# Refining a nanobody against a BDI-0842-like protein

The target is a BDI-0842-like domain-containing protein from Bacteroidales.

Target sequence: MKKILLIILAISLFGCGGNKPSQEQKDKADRYVQSLVDADIGIYKGELTDANFLILAVDAYSGANFDAYARTYLEEAQGKGLEIKGVYIVDIKNCQFGDGWVSGDRIGKAFK

Starting nanobody, numbered sequentially along the chain: EVQLVESGGGLVQAGGFLRLSCELRGSTFGAFTVAWFRQAPGKEREFVAGMILNAKYAEFVKGRFTISRDNAKSTVYLQMSSLKPEDTAIYFCARQDTPTFSKDPSAYDYWGRGTQVTVSS

Backbone model:
Amino acid sequence: MKKILLIILAISLFGCGGNKPSQEQKDKADRYVQSLVDADIGIYKGELTDANFLILAVDAYSGANFDAYARTYLEEAQGKGLEIKGVYIVDIKNCQFGDGWVSGDRIGKAFK
Amino acid sequence: EVQLVESGGGLVQAGGFLRLSCELRGSTFGAFTVAWFRQAPGKEREFVAGMILNAKYAEFVKGRFTISRDNAKSTVYLQMSSLKPEDTAIYFCARQDTPTFSKDPSAYDYWGRGTQVTVSS
Repeated sequence: MKKILLIILAISLFGCGGNKPSQEQKDKADRYVQSLVDADIGIYKGELTDANFLILAVDAYSGANFDAYARTYLEEAQGKGLEIKGVYIVDIKNCQFGDGWVSGDRIGKAFK
Repeated sequence: EVQLVESGGGLVQAGGFLRLSCELRGSTFGAFTVAWFRQAPGKEREFVAGMILNAKYAEFVKGRFTISRDNAKSTVYLQMSSLKPEDTAIYFCARQDTPTFSKDPSAYDYWGRGTQVTVSS
């Protein structure tokens, strides 16, 4: 767990698109997501996907458009050093989370 | 430039209801906090309700008010019910450009001019 992972991360930084996030990026994303959950601002869960999207779960209400929220969190996440392609918002009532993936309709989006 | 425009205030009888609106102009909604404060004559502004993605309320609200957002209309609402004479005040909406929550008026960067609510007995 070892210097080999660091070498793979360096190769990914030279624009080999589609690479999974490094363990360092996953850990950074987990800390960021935990800070959002701890702030009690209406974000309940999140995952950095294998495709380098940060997906955040909220308790959605009818008629909501979450694109502006996704934009704000994208900018904040990038400012904290997350190397993500974008943020999606999902409804906590209609999603499933796994290691490196999230199912459910995307109800908000913002891209790099 | 961000502008906040309140409306919906007025005179109501005790036990009545009002819906206040706060239109945000010159900005996009995001992770920032929007809150309602109120100020009675001779008193400091006090927190009423706040919202980012969830809602938080002052203890005196006791379930009588509901804050909500309509991002498509760039508007935040305060639905007030079971109004009491003690709720008589100027109501202000305010915005804080951080993804955090505060009940302290000094944390808020933008303020509306306020809308008067008067509850008669």

All structures, and all judgments of whether a mutation helps, harms or preserves binding, are computed rather than measured.

## CDR2 and the flanking loops

The first variant combines Phe32Tyr in CDR1, Ile52Phe in CDR2 and Thr98Leu in CDR3, and the prediction is that it weakens binding. Of the three original residues, only Ile52 makes a steady contact, against target Ile41. The variant cannot be placed reliably on the target, and no single mutation can be blamed. The starting design stays.

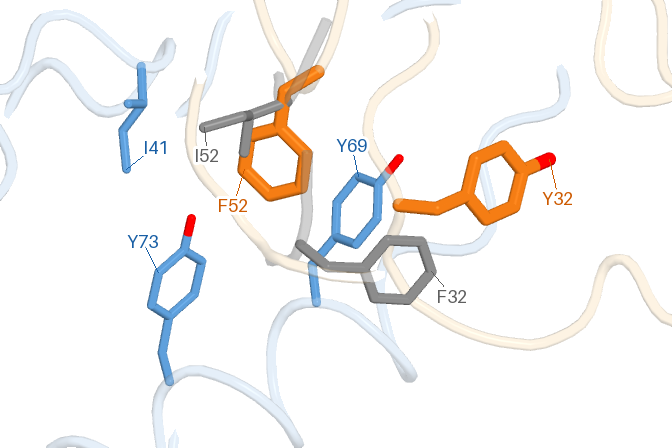
Ile52Phe and Phe32Tyr, with old side chains in gray, new ones in orange, and target Ile41, Tyr69 and Tyr73 in blue. These views use one predicted model apiece and draw its polar contacts as dashes; the text goes by what most predictions agree on, which may be fewer bonds.

Once Met51Tyr is made in CDR2, the predicted interaction is undermined. Methionine only grazes target Tyr61, and tyrosine yields no dependable model of the complex. A rigid ring may fit poorly where a flexible chain sat, so Met51 remains.

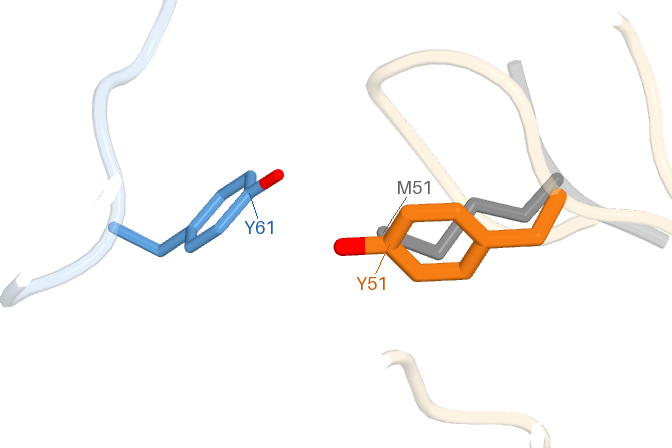
Met51Tyr beside target Tyr61.

Relative to the starting design, Phe29Asn in CDR1 is predicted to favor complex formation. Neither residue holds a steady target contact, so there is no direct explanation. Elsewhere, binder Phe32 gains a backbone hydrogen bond to target Tyr69, and binder Ile52 settles against the same tyrosine. This becomes the best design so far.

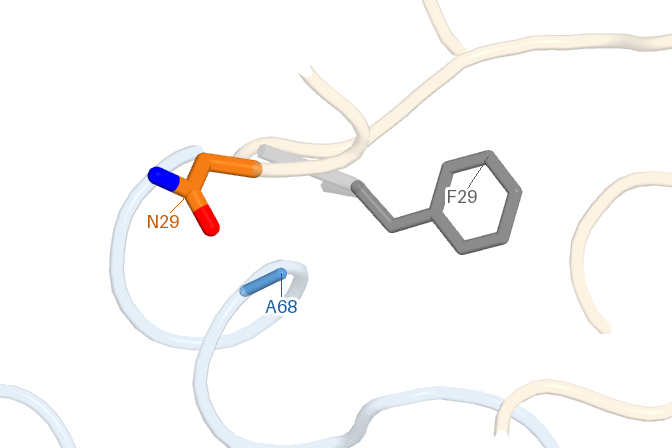
Phe29Asn with target Ala68.

When Ile52Leu is introduced into this design, the modelled complex is weaker. Isoleucine rests against target Ile41 and Tyr69, with a backbone hydrogen bond to the latter, whereas the leucine variant has no well-defined binding position. The two are isomers, which suggests that shape matters in this sequence background. The mutation is dropped.

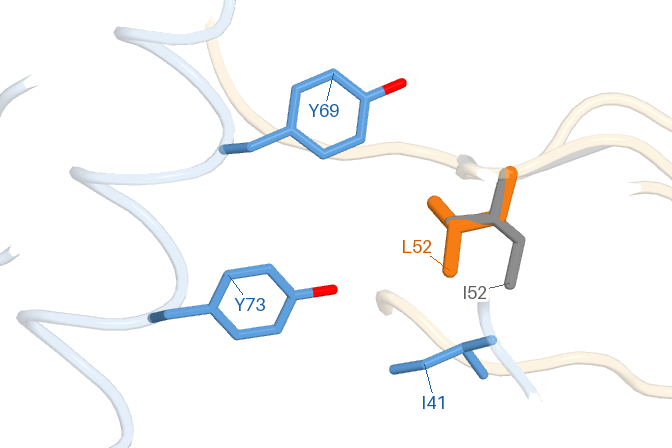
Ile52Leu with target Ile41, Tyr69 and Tyr73.

Following Ile52Val, the complex shows improved predicted binding. Valine keeps the packing against target Ile41 but not Tyr69, and its backbone bonds to both target Tyr61 and Tyr69. The smaller side chain may let the loop reseat: binder Leu53 reaches target Val58, binder Asn54 pairs backbones with target Ile41, and binder Arg69 bonds to target Tyr61. Binder Phe32 loses its hydrogen bond. Val52 is carried forward.

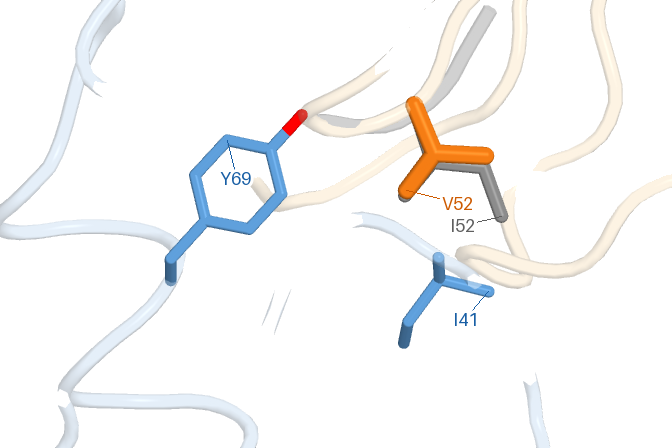
Ile52Val with target Ile41 and Tyr69.

## The target loop around Ile41 and the neighboring helix

With Asn29Gln, Phe32Gly and Leu53Glu applied, binding is expected to be greatly reduced. No reliable complex emerges, and the variant is discarded. The two original CDR1 residues only brush the target, but Leu53 in CDR2 nestles among target Gly42, Ile43, Val58, Phe66 and Tyr69. Burying a carboxylate there is probably costly, although this variant does not isolate that effect.

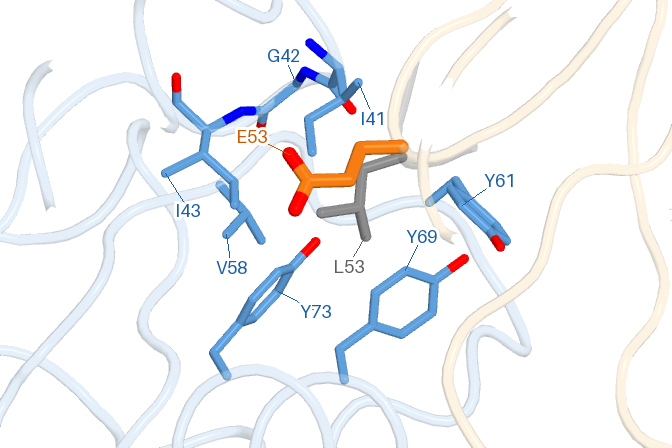
Leu53Glu, overlaid on the earlier design's pose, among target residues including Ile43, Val58 and Tyr69.

The next variant carries Phe32Leu, Lys56Glu and Phe101Val, and the prediction is much weaker binding. Beforehand, Lys56 in CDR2 forms a salt bridge with target Asp40, and Phe101 in CDR3 leans on target Ile41. Afterward the binding position is uncertain. Charge repulsion and a smaller hydrophobic surface are both plausible causes, and none of the mutations is kept.

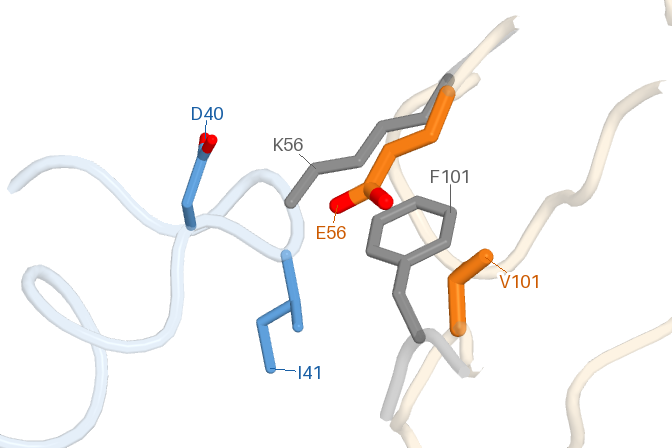
Lys56Glu and Phe101Val, overlaid on the earlier design's pose, with target Asp40 and Ile41.

Once Asn54Tyr is made in CDR2, the computed interaction is severely undermined. Asparagine hydrogen-bonds to both the side chain and backbone of target Asp40 and lies against target Ile41 and Gly42. Tyrosine gives no trustworthy complex, probably because a large ring cannot reproduce this close polar fit. Asn54 stays.

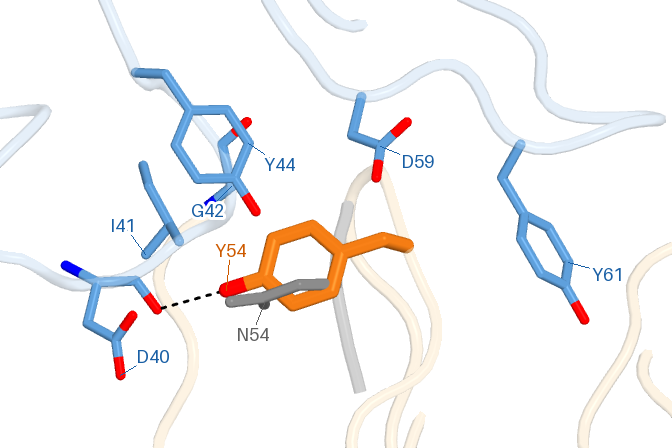
Asn54Tyr with target residues including Asp40, Ile41 and Gly42.

Relative to the best design so far, Leu53Ile is predicted to disfavor complex formation. Isoleucine touches the same target residues and keeps the backbone pairing with target Ile41, but binder framework residue Asn71 loses its packing against target Gly63 and Ala64. Branching nearer the backbone may shift how the nanobody sits. Leucine is retained.

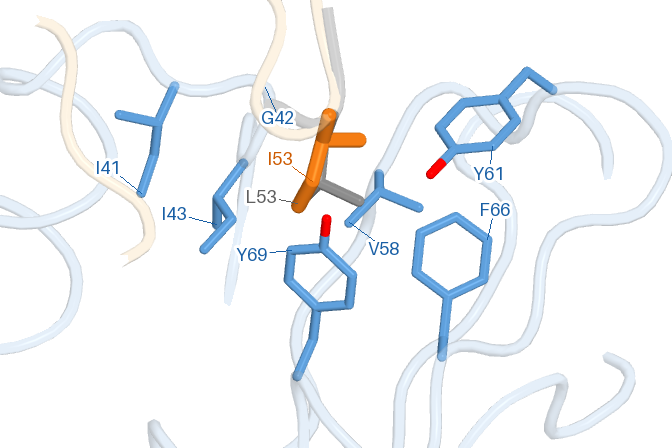
Leu53Ile among target residues including Ile43, Val58, Phe66 and Tyr69.

When Leu53Asn is introduced, the modelled complex is far weaker, and the mutation is rejected. Leucine's hydrophobic contacts give way to an undefined binding position. Asparagine is similar in shape but polar, which suggests that this pocket needs a nonpolar occupant as well as a suitable shape.

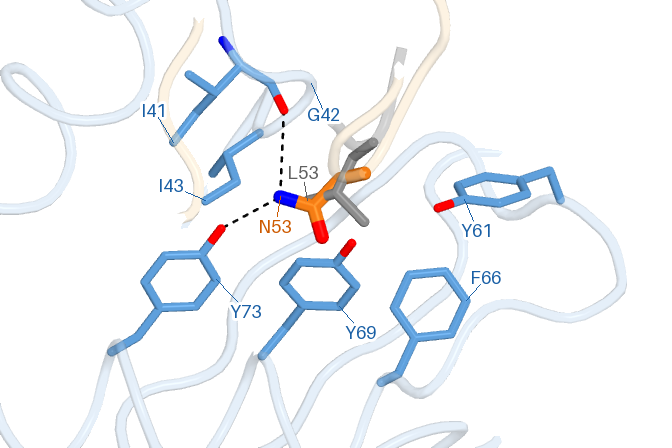
Leu53Asn among target residues including Ile43, Phe66 and Tyr69.

Following Ala31Trp in CDR1, predicted binding is sharply impaired. Alanine sits against Tyr69 and Thr72 on a target helix, while the tryptophan variant cannot be positioned with confidence. Space that suits a methyl group is probably too tight for an indole, and Ala31 stays.

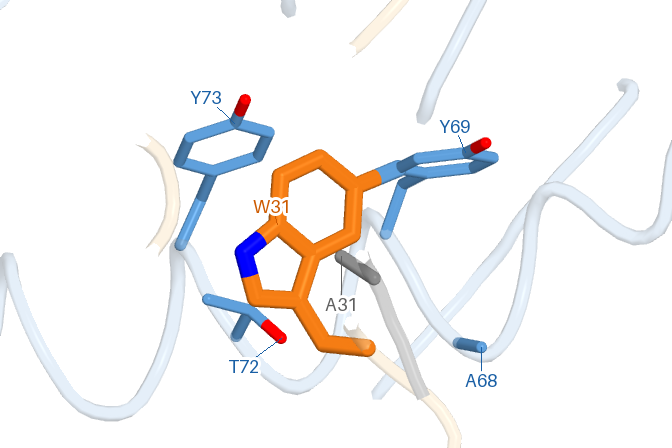
Ala31Trp with target Ala68, Tyr69, Thr72 and Tyr73.

## CDR1 and CDR3 along the target helix

With Gly30Arg in CDR1 and Thr100Arg in CDR3 applied, binding is expected to be enhanced. Both original residues only skim the target. Arg30 now forms a salt bridge with target Glu75 and lies along target Arg71 despite their like charges. Arg100 bridges to target Glu76 and touches target Ile41. Binder Ala31 also gains backbone hydrogen bonds to the helix, while binder Arg69 lets go of target Tyr61. Long cationic side chains appear to suit these glutamates, though neither arginine can be credited alone. Both are carried forward.

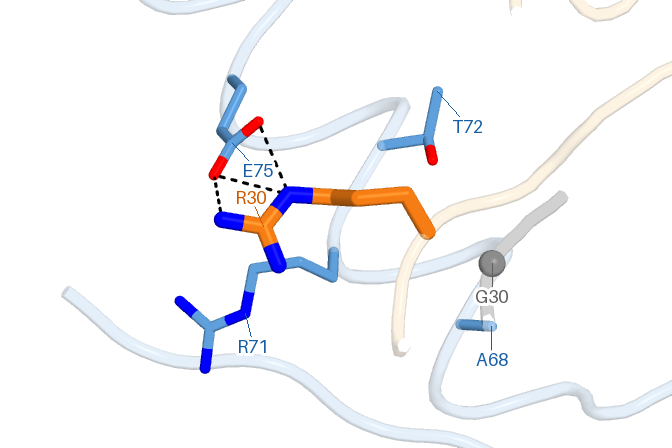
Gly30Arg with target Ala68, Arg71, Thr72 and Glu75.

For Asn29Asp, Val52Leu and Thr98Ser together, the prediction is stronger binding, and all three are adopted. Asp29 and Ser98 touch the target only lightly. Leu52 keeps valine's contact with target Ile41 and backbone bond to target Tyr69, but loses the packing against that tyrosine. Binder Thr28, Asn54 and Lys56 gain hydrogen bonds to target Asn65, Ile41 and Asp40, respectively. Leucine at position 52 fared worse earlier, so its effect may depend on the surrounding sequence, or the accompanying mutations may outweigh it.

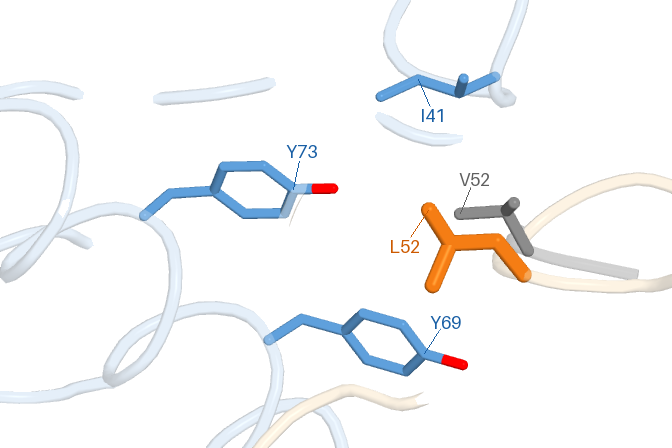
Val52Leu with target Ile41, Tyr69 and Tyr73.

Once Arg30Tyr, Ala31Tyr and Lys56Arg are made, the predicted interaction is badly undermined. With no reliable complex to inspect, several causes are possible: Tyr30 cannot form the salt bridge to target Glu75, Tyr31 may crowd the helix, and Arg56 changes the geometry of the charge facing target Asp40. The variant is set aside.

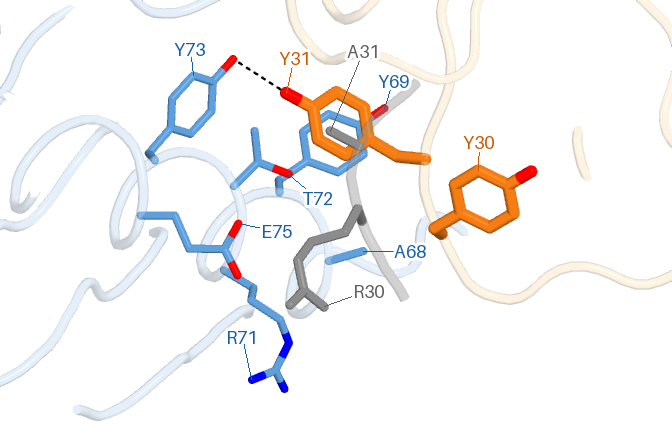
Ala31Tyr and Arg30Tyr with target residues including Tyr69, Arg71, Thr72 and Glu75.

Relative to the best design so far, Thr28Ile in CDR1 leaves predicted complex formation about the same. Threonine's backbone bond to target Asn65 gives way to a glancing contact with target Ala68, and binder Asn71 loses its hold on target Gly63. These contacts may therefore contribute little. With no gain, Thr28 remains.

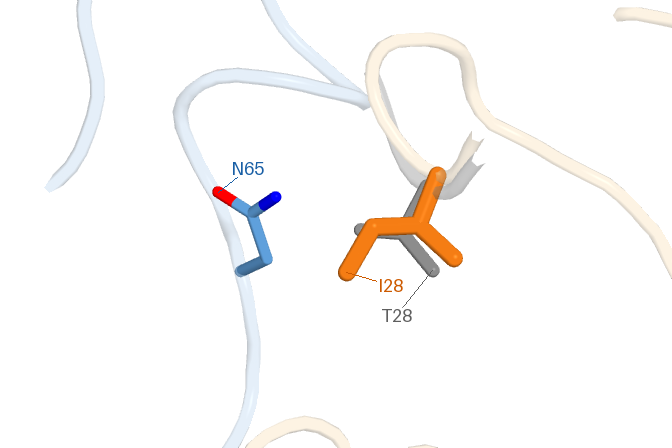
Thr28Ile beside target Asn65.

When Arg30Asp and Arg100Tyr are introduced, the modelled complex is much weaker. Asp30 puts a negative charge near target Glu75. Tyr100 packs against target Ala39, Ile41 and Glu76 and hydrogen-bonds to Glu76, but lacks arginine's salt bridge and its bonds to target Ser35. The added packing apparently cannot make up for losing both ion pairs, and the arginines stay.

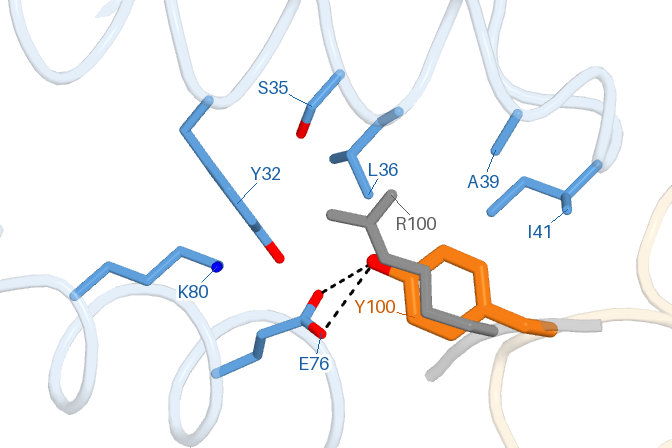
Arg100Tyr with target residues including Ser35, Ala39, Ile41 and Glu76.

## CDR3 and the hydrophobic pocket

Following Gln96Tyr in CDR3, the complex shows improved predicted binding. Neither residue contacts the target steadily. Binder Leu52 gains packing against target Tyr69, and binder Ala31 loses a backbone bond to target Ala68. An effect on loop conformation is possible, but the contacts do not explain the result. Tyr96 is carried forward.

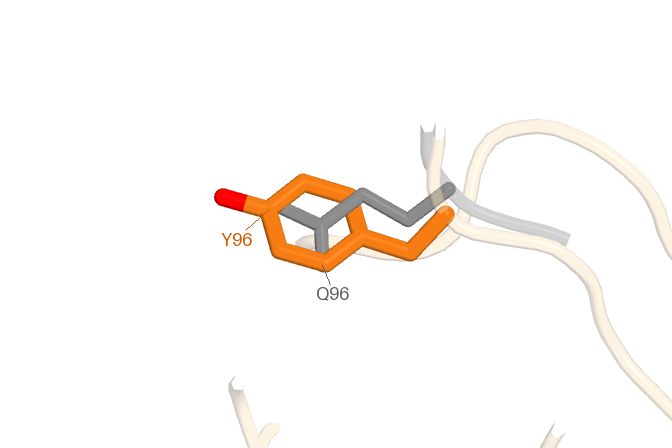
Gln96Tyr, with no target residue near enough to be drawn.

With Pro99Tyr applied in CDR3, binding is expected to be greatly reduced. Both residues lie against target Thr72, Tyr73 and Glu76, but tyrosine trades a backbone bond to Tyr73 for a hydrogen bond to Glu76. Farther away, binder Thr28 and Asn54 lose backbone bonds, and binder Lys56 loses its salt bridge. Proline's rigidity may help align the whole interface, and it is retained.

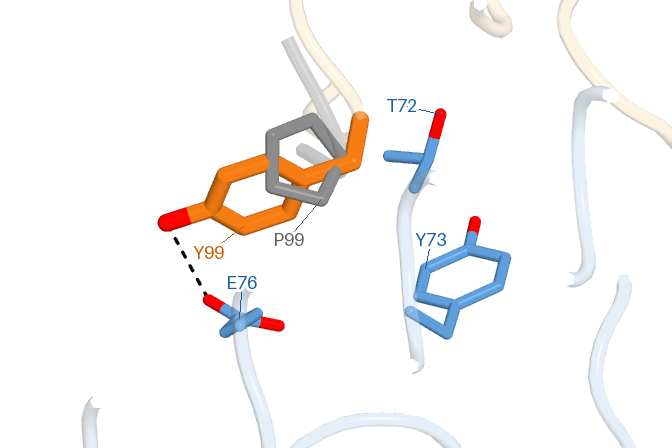
Pro99Tyr with target Thr72, Tyr73 and Glu76.

For Thr28Asn with Leu53Tyr, the prediction is much weaker binding. Beforehand, Thr28 bonds to target Asn65 and Leu53 fills the hydrophobic pocket; the variant has no dependable placement and is discarded. Since position 28 tolerated isoleucine and position 53 has tolerated no replacement, the bulky tyrosine is the likelier cause, though it is not tested alone.

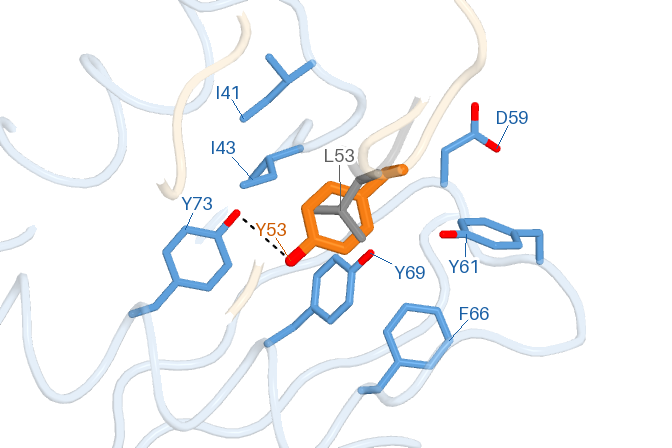
Leu53Tyr among target residues including Ile43, Tyr61, Phe66 and Tyr69.

## The whole interface

The best design overall is the Gln96Tyr variant, which differs from the start by Phe29Asp, Gly30Arg, Ile52Leu, Gln96Tyr, Thr98Ser and Thr100Arg. Its interface is modelled with confidence, and its predicted binding is far better than that of the starting design.

Final sequence: EVQLVESGGGLVQAGGFLRLSCELRGSTDRAFTVAWFRQAPGKEREFVAGMLLNAKYAEFVKGRFTISRDNAKSTVYLQMSSLKPEDTAIYFCARYDSPRFSKDPSAYDYWGRGTQVTVSS

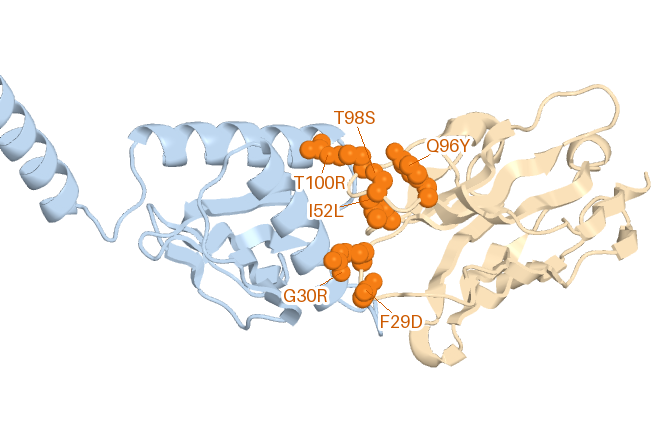
The final complex, with the target in pale blue, the binder in pale orange, and side chains that differ from the start as orange spheres.

The predictions favor a CDR2 fitted closely to the target loop from Asp40 to Ile43. On the binder, this means leucine at 53 for the hydrophobic pocket, a compact asparagine at 54 for hydrogen bonding, lysine at 56 opposite target Asp40, and methionine at 51 against target Tyr61. Binder position 52 suits an aliphatic side chain against target Ile41, with the choice apparently depending on context.

Along the target helix, the predictions favor a binder with a small alanine at 31, proline at 99, and arginines at 30 and 100 to pair with target Glu75 and Glu76. Replacing binder Phe29 with a small polar residue and placing tyrosine at 96 also help, for reasons that direct contacts do not reveal.

The changes they disfavor are aromatic rings at binder positions 31, 51, 54 and 99, and every tested replacement of Leu53, even isoleucine. Combinations that remove or reverse the positive charges facing the target's acidic residues are also best avoided.